The target is an HTH cro/C1-type domain-containing protein from Salinarimonas, possibly just one domain of it: MTLKELLGSNVRAARNARGWSQALLAEKAGMAVNSVGRMERGEMGLSFKRIDAVANALDVEPAALFAVEPPVTPTPEKARLLHRIQVLLHRMSEEELLRLMRVVKAVET

The starting antibody Fv is: VH: EVQLVESGGGLVQPDGSLRLSCAVSGYSSISRSNYNWIRQAPGKGLEWVASVSRNGNTNYNPSVKGRITISRDDSKNTFYLQMNSLRAEDTAVYYCARGIRNPWGIPFDVWGQGTLVTVSS VL: DIQLTQSPSSLSASVGDRVTITCRASQSLYSERFNFLNWYQQKPGKAPKLLIYAASALQSGVPSRFSGSGSGTDFTLTISSLQPEDFATYYCQQTLGSSWTFGQGTKVEIK

Structure prediction before any mutation:
Amino acid sequence: MTLKELLGSNVRAARNARGWSQALLAEKAGMAVNSVGRMERGEMGLSFKRIDAVANALDVEPAALFAVEPPVTPTPEKARLLHRIQVLLHRMSEEELLRLMRVVKAVET
Amino acid sequence: EVQLVESGGGLVQPDGSLRLSCAVSGYSSISRSNYNWIRQAPGKGLEWVASVSRNGNTNYNPSVKGRITISRDDSKNTFYLQMNSLRAEDTAVYYCARGIRNPWGIPFDVWGQGTLVTVSS
Amino acid sequence: DIQLTQSPSSLSASVGDRVTITCRASQSLYSERFNFLNWYQQKPGKAPKLLIYAASALQSGVPSRFSGSGSGTDFTLTISSLQPEDFATYYCQQTLGSSWTFGQGTKVEIK
């Protein structure tokens, strides 16, 4: 993930958590709506002045817009797949699990 | 090291008014935090009431809109909950809590001890 | 409003047991790359204490026997080996959007 992508992702997360449209963020930050969209997609960066404006609009510290923590959680789709796999594994014998482990190791390469 | 202490609770008659205070210590300034009031009726669960951001923006639970106002005074390291037209359902322990807004939300990481508000005639 | 439903409402367990509490949201709490769900512990007569934020991140100073998992609408708090001091009520909370809500709580009693 590039720095522009990290900034864009964190801005979008903070904006969505407030229930704001891109247009509302643009208005509050003094930016064009197109620019908010491009920045959120990681397609453009912002000057330090614009970063301050976006941070103030979202009511976050500027440093929070570059935070990498907490670790990214699985998507709902991946979480459902992991759960379904766990159910299947629970029904397997030890012998079957050992065979499955060898297959999984081969796929990871 | 950050501490929050509520005060101003007590017995109040229906349709009365009460102002709760939350004093913040362990900071040089409260301007960097989001502050919240959460209440808990006797034997019941937690209910978020209101928040005030570092920029002074406020947000309210729809159930209390129009009767309750949150505010902050950074010069006194204190924030407030003004409650008007009080009803029996407002009887609860009122907690103040701090959060710092992040891209992953606003977890409440520091809480006060609570102050009891009783509305009865 | 996003409703959070916890299960079970109460449970009794012995010291050393593995305890699992679920929280189900009426709509997805996953946005961008985060789940907007927190877990709190509240002991009788005390204020709540933050345990888990962002569904799975452990708050500083919280014992490692506590863990959180799930994404979207279904979340789980797990206590891997229940201790006597874990007698408490546990709440999930969502902070997505403008109206933040708590689950109804799960009371954990020690046998």
């Amino acid at each position: 993930m590039t720095l522009k992508e990290l900034l864009g992702s964190n801005v979008r997360a903070a904006r969505n958590a407030r229930g704001w449209s891109q247009a509302l963020l643009a208005e509050k930050a003094g930016m064009a709506v197109n620019s908010v969209g491009r920045m959120e997609r990681g397609e453009m960066g912002l000057s330090f002045k614009r970063i301050d404006a976006v941070a103030n609009a979202l009511d976050v510290e500027p440093a929070a817009l570059f935070a990498v923590e907490p670790p990214v959680t699985p998507t709902p789709e991946k979480a459902r797949l992991l759960h379904r796999i766990q159910v299947l594994l629970h029904r397997m014998s030890e012998e079957e699990l050992l065979r499955l482990m060898r297959v999984v190791k081969a796929v990871e390469t | 090291e950050v501490q929050l202490v509520e005060s101003g609770g007590g017995l109040v008659q229906p349709d009365g008014s009460l102002r709760l205070s939350c004093a913040v210590s362990g900071y040089s300034s409260i301007s960097r935090s989001n502050y919240n009031w959460i209440r808990q009726a006797p034997g019941k669960g937690l209910e978020w009431v209101a928040s005030v951001s570092r920029n002074g923006n406020t947000n309210y639970n729809p159930s209390v809109k129009g009767r309750i106002t949150i505010s902050r005074d950074d010069s006194k390291n204190t924030f407030y909950l003004q409650m008007n037209s009080l009803r029996a359902e407002d009887t609860a322990v009122y907690y103040c809590a701090r959060g710092i807004r992040n891209p992953w939300g606003i977890p409440f990481d520091v809480w006060g001890q609570g102050t009891l508000v009783t509305v009865s005639s | 409003d996003i409703q959070l439903t916890q299960s079970p409402s109460s449970l009794s367990a012995s010291v050393g047991d593995r305890v699992t509490i679920t929280c189900r949201a009426s709509q997805s709490l996953y946005s961008e790359r985060f789940n907007f769900l927190n877990w709190y512990q509240q002991k009788p007569g005390k204020a709540p204490k933050l345990l888990i934020y962002a569904a799975s991140a452990l708050q500083s100073g919280v014992p490692s026997r506590f863990s959180g998992s799930g994404s979207g609408t279904d979340f789980t708090l797990t206590i891997s080996s229940l201790q006597p001091e874990d007698f408490a009520t546990y709440y999930c909370q969502q902070t997505l959007g403008s109206s933040w809500t708590f689950g109804q709580g799960t009371k954990v009693e020690i046998k």

Numbering is sequential along each chain. Binder residues carry VH or VL, and unprefixed residues are the target's. Every structure and outcome here is a computer prediction, not a measurement.

The site has three parts. VL lies against a helix running through S9, N10, A13 and A17, VH meets the acidic D59 and E61, and both chains touch the proline-rich stretch around P70. Each mutant is made from the best design so far, the parent sequence, and compared with it.

## Mutant 1: VH R101L

It is through VH R101L that the binder is modified, and its predicted affinity falls sharply. This CDR-H3 arginine rests against R18 and V60 despite sharing R18's charge. Leucine removes that repulsion, yet the complex can no longer be placed reliably, suggesting that arginine's reach or polar tip matters more.

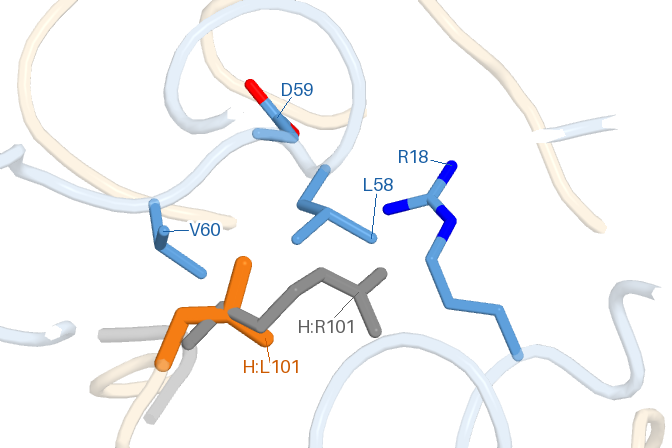
VH R101L laid onto the parent's pose, with the old side chain gray, the new one orange, and target R18, D59 and V60 blue. Here and below, any dashes link polar atoms that lie close in one sampled model; a bond that most other predictions lack is treated as absent in the text.

## Mutant 2: VH R54Y, VL G97S

The binder with VH R54Y and VL G97S is predicted to underperform the parent sequence. VH R54 forms salt bridges with D59 and E61, while VL G97 bonds to A17 backbone to backbone. The mutant's pose is uncertain, and either lost charge or crowding at the glycine could be responsible.

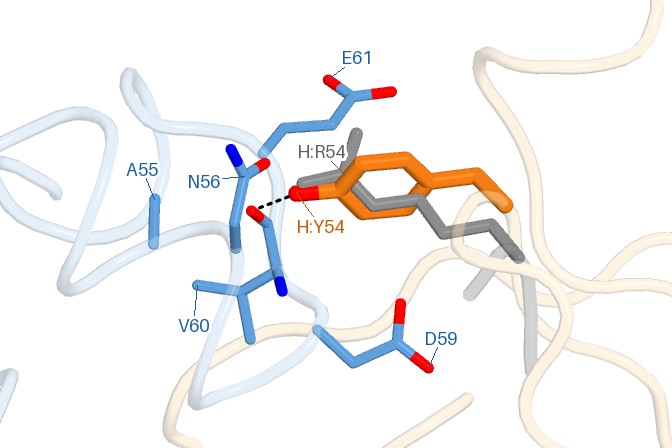
VH R54Y with target N56, D59 and E61.

## Mutant 3: VH R32L, VL R33I, VL F34Y

The VH R32L, VL R33I and VL F34Y mutant is expected to bind far less avidly, and has no dependable pose. In the parent, VH R32 grazes E61, VL R33 hydrogen-bonds to S9 and N10, and VL F34 lies against A13 and P70. Isoleucine's side chain cannot hydrogen-bond, a plausible cause but not an isolated one.

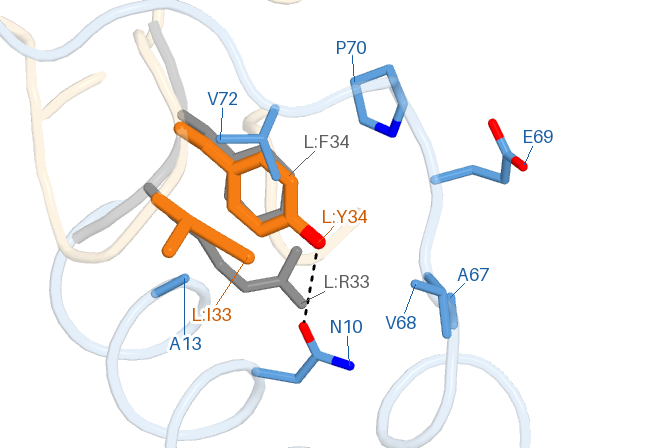
VL R33I and VL F34Y with target N10, A13 and P70.

## Mutant 4: VH P103Y

The computed binding outcome for VH P103Y is a large loss. Proline sits against N10 and A64, whereas tyrosine yields no convincing complex. Its ring is probably too bulky here.

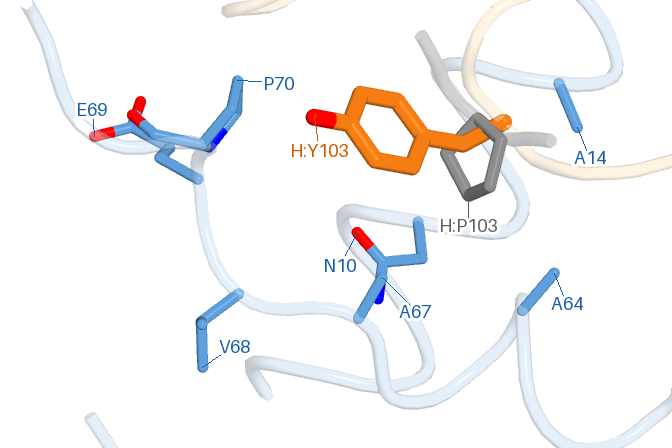
VH P103Y with target N10, A64 and A67.

## Mutant 5: VL R33T, VL G97Y

If you make VL R33T and VL G97Y, predicted binding goes down steeply. The pose is unresolved. Threonine may be too short to reach S9 and N10, and tyrosine may obstruct the backbone's approach to A17.

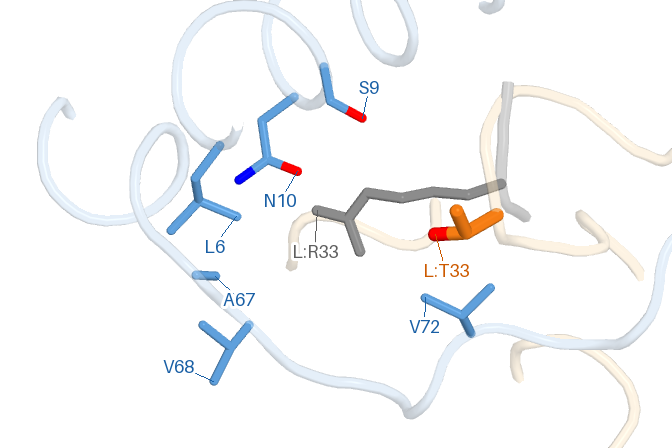
VL R33T laid onto the parent's pose, with target S9, N10 and V72.

## Mutant 6: VH N34R, VL Y30Q, VL E32Y

With VH N34R, VL Y30Q and VL E32Y, modelled affinity falls sharply. Beforehand, VH N34 brushes D59, VL Y30 rests on T75 and P76, and VL E32 lies against R12 and A13. Removing an acid beside R12 could hurt, but without a trustworthy pose the cause stays open.

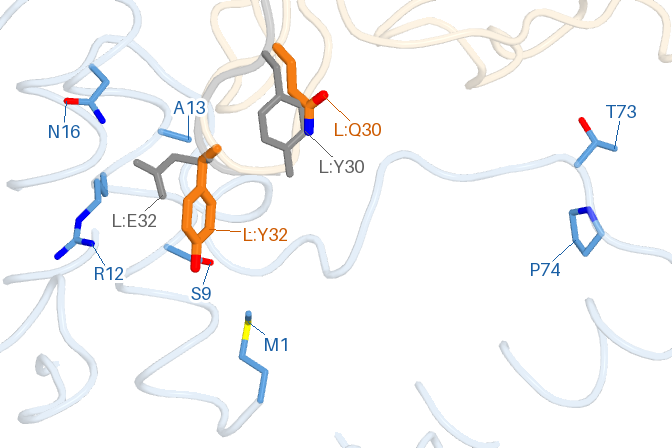
VL E32Y and VL Y30Q with target R12, A13 and P74.

## Mutant 7: VH R54Y, VL Y30F

The binder with VH R54Y and VL Y30F roughly matches the parent sequence in predicted binding and is not kept. Tyrosine gives up the salt bridges and only skims N56 and D59, while phenylalanine finds no lasting contact. VH R32 may compensate through new hydrogen bonds to N56 and E61. This tolerance casts suspicion on VL G97S in mutant 2.

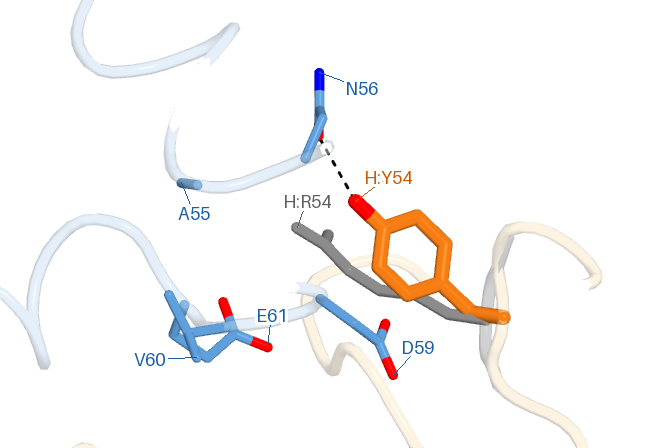
VH R54Y with target N56, D59 and E61.

## Mutant 8: VH P103L

The VH P103L mutant is expected to bind more avidly, and becomes the parent sequence. Leucine keeps the packing against N10 but not A64, the binder shifts, and VL G97 loses its bond to A17. These contacts do not explain the gain, though a moderate aliphatic side chain apparently fits where tyrosine does not.

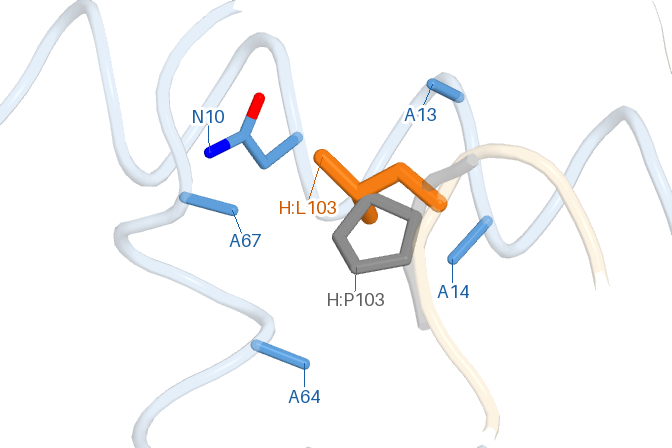
VH P103L with target N10, A64 and A67.

## Mutant 9: VH N102Q, VH L103P, VL W100L

The predicted binding outcome for VH N102Q, VH L103P and VL W100L is a loss. Proline regains A64, glutamine brushes V60 as well as A64, and VL position 100 has no persistent contact either way. The binder moves, bringing VL Y30 onto T75 and P76 and VL R33 onto V72. Nothing in that added packing accounts for the decline.

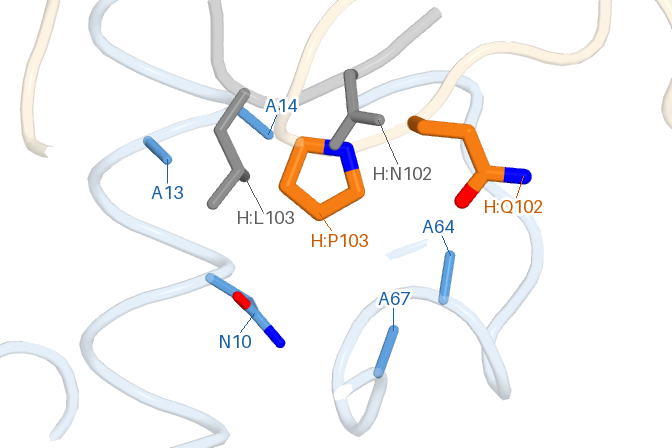
VH L103P and VH N102Q with target N10 and A64.

## Mutant 10: VH P107Y

If you make VH P107Y, computed binding goes up, and the mutation is carried forward. Neither residue steadily touches the target, but D59 gains a hydrogen bond from VH N34, packing from VH S53 and a salt bridge from VH R101. The effect looks indirect, perhaps a reshaping of CDR-H3.

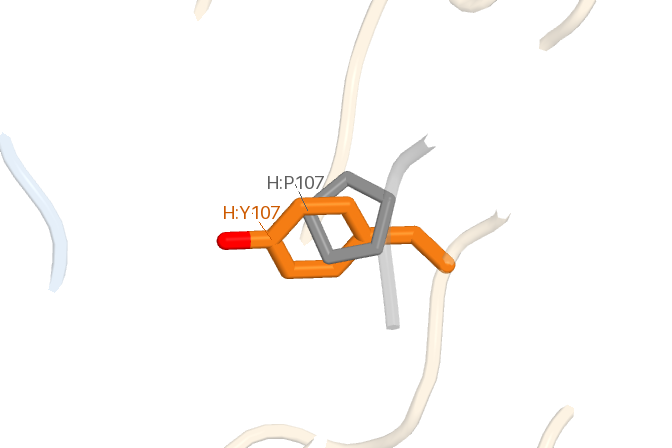
VH P107Y, with no target residue near enough to draw.

## Mutant 11: VH R101M, VL Y53L, VL G97Q

Once the binder carries VH R101M, VL Y53L and VL G97Q, its predicted affinity falls steeply. No reliable pose emerges. Methionine cannot keep the salt bridge to D59, and the other mutations may disturb the packing of VL Y53 on P71 and the backbone bond from VL G97 to A17, which this parent has recovered.

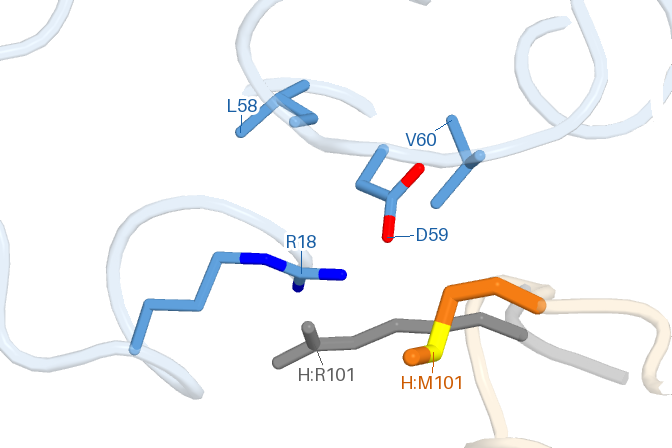
VH R101M with target R18, D59 and V60.

## Mutant 12: VH N102Q, VH L103P, VL W100L

The binder with VH N102Q, VH L103P and VL W100L is now predicted to outbind the parent sequence, and replaces it. Proline trades leucine's contact with A67 for A64 and keeps N10, while contacts at the other two positions are unchanged. VL E32 moves its hydrogen bond from N16 to S9, and VL S31 takes up N16, although VH R54 and VL Y53 lose packing on E61 and P71, respectively. The same mutations lose in mutant 9, so their value appears to depend on VH Y107.

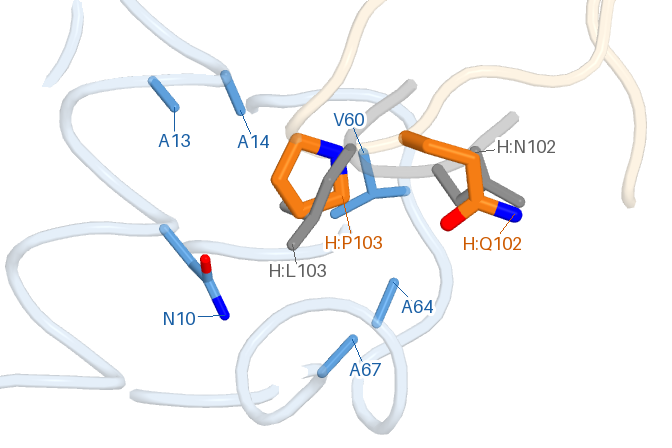
VH L103P and VH N102Q with target N10, V60 and A64.

## Mutant 13: VH R32T

The VH R32T mutant is expected to bind about as well as the parent sequence, which stays. A salt bridge to E61 dwindles to a glancing touch. It seems dispensable, perhaps because VH R54 can also pair with E61.

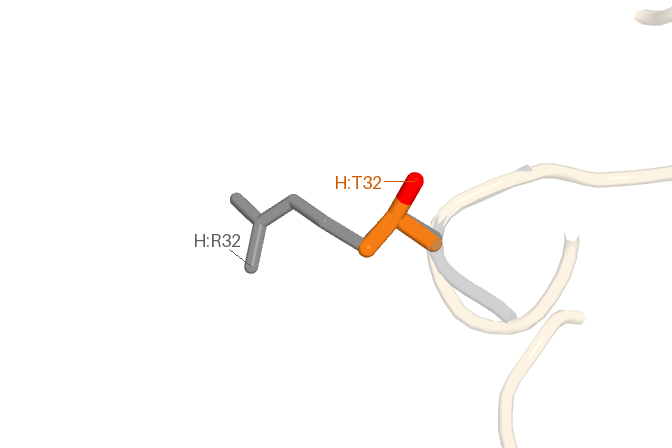
VH R32T, with the old binder laid onto the new pose and no target residue near enough to draw.

## Mutant 14: VH N59D, VL Y30R

The modelled binding outcome for VH N59D and VL Y30R is a gain, and both are kept. Where asparagine has no stable partner, VH D59 forms a salt bridge with target R18. VL position 30 makes no lasting contact before or after. Elsewhere, VH S53 gains a hydrogen bond to target D59, and VL L58 settles against T73. The new charge pair is an appealing explanation, but neither mutation is tested alone.

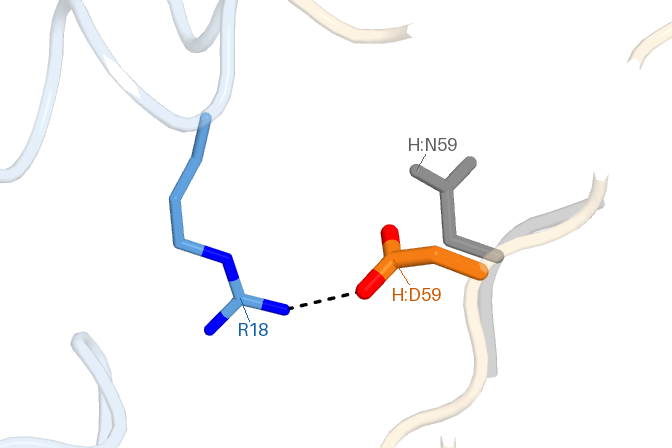
VH N59D with target R18.

## Mutant 15: VH R101Y, VL F34A

If you make VH R101Y and VL F34A, predicted binding goes down sharply. Tyrosine still lies against R18 and target D59 but loses the salt bridge and V60. Alanine leaves A13 and scarcely reaches P70. Hydrogen bonds from VH N34 and VH R54 to target D59 also go, and new contacts, including VH N57 with K28, apparently cannot compensate.

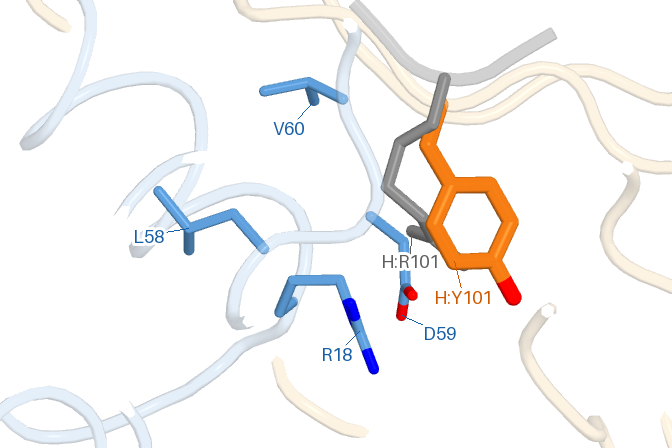
VH R101Y with target R18, D59 and V60.

## Mutant 16: VH R101L

With VH R101L made in this later parent, computed affinity falls. Leucine keeps the packing against R18 and target D59 but loses V60 and the salt bridge, and VH S53 loses its hydrogen bond too. Together with mutant 1, this suggests that hydrophobic contact cannot replace arginine's length and charge.

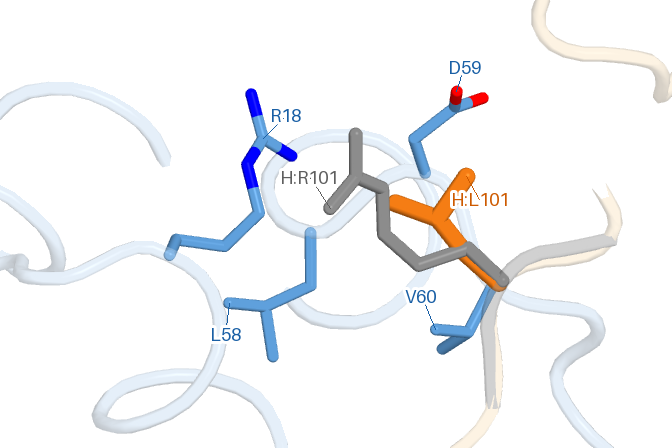
VH R101L with target R18, D59 and V60.

## Mutant 17: VH S53R, VH D59R, VL T95S

The binder with VH S53R, VH D59R and VL T95S is predicted to fall far short of the parent sequence, and its placement is uncertain. One arginine replaces a small serine bonded to target D59 and may crowd it. The other puts a like charge where an acid pairs with R18. VL T95 only grazes A17, though its contribution cannot be separated.

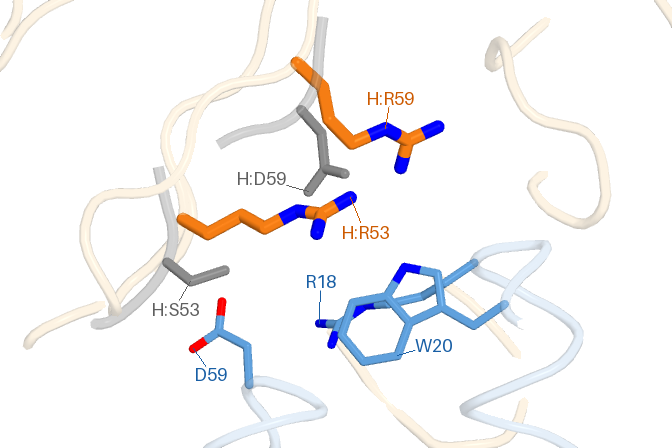
VH S53R and VH D59R with target R18, W20 and D59.

## What the target wants

The best design is mutant 14, predicted to bind far better than the start, with a confidently modelled interface. It carries VH N59D, VH N102Q, VH P107Y, VL Y30R and VL W100L: VH: EVQLVESGGGLVQPDGSLRLSCAVSGYSSISRSNYNWIRQAPGKGLEWVASVSRNGNTDYNPSVKGRITISRDDSKNTFYLQMNSLRAEDTAVYYCARGIRQPWGIYFDVWGQGTLVTVSS VL: DIQLTQSPSSLSASVGDRVTITCRASQSLRSERFNFLNWYQQKPGKAPKLLIYAASALQSGVPSRFSGSGSGTDFTLTISSLQPEDFATYYCQQTLGSSLTFGQGTKVEIK

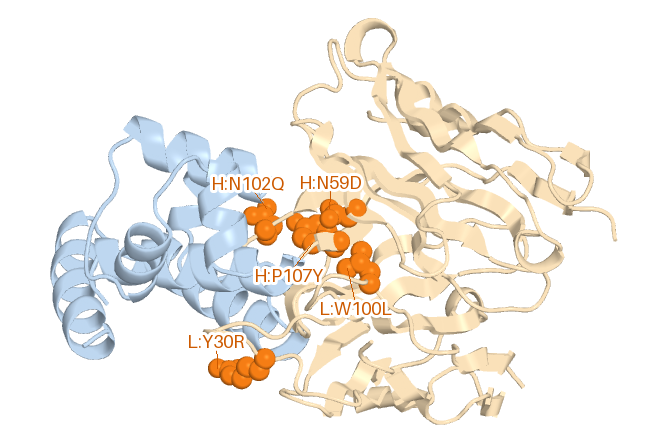
The final complex, with the target pale blue, the binder pale orange and side chains that differ from the start as orange spheres.

The predictions favor surrounding target D59 with arginines at VH 54 and 101 and small hydrogen-bonding residues at VH 34 and 53, while an acid at VH 59 faces R18. They favor proline or leucine at VH 103 against N10, beside VH W104 on the A67 to P71 stretch, with indirect support from VH Y107.

Along the helix, the favored design pairs VL E32 with R12, hydrogen-bonds VL R33 to S9 and N10, and sets aromatic VL F34 against A13 and P70. Glycine at VL 97 brings its backbone to N16 and A17. These VL preferences are less certain, since they rest on combined mutations.

The predictions argue against replacing VH R101, putting tyrosine at VH 103 and, more tentatively, enlarging VH S53 or VL G97 or reversing the charge of VH D59. Mutations that lose in one background can still merit another try after a nearby loop residue changes.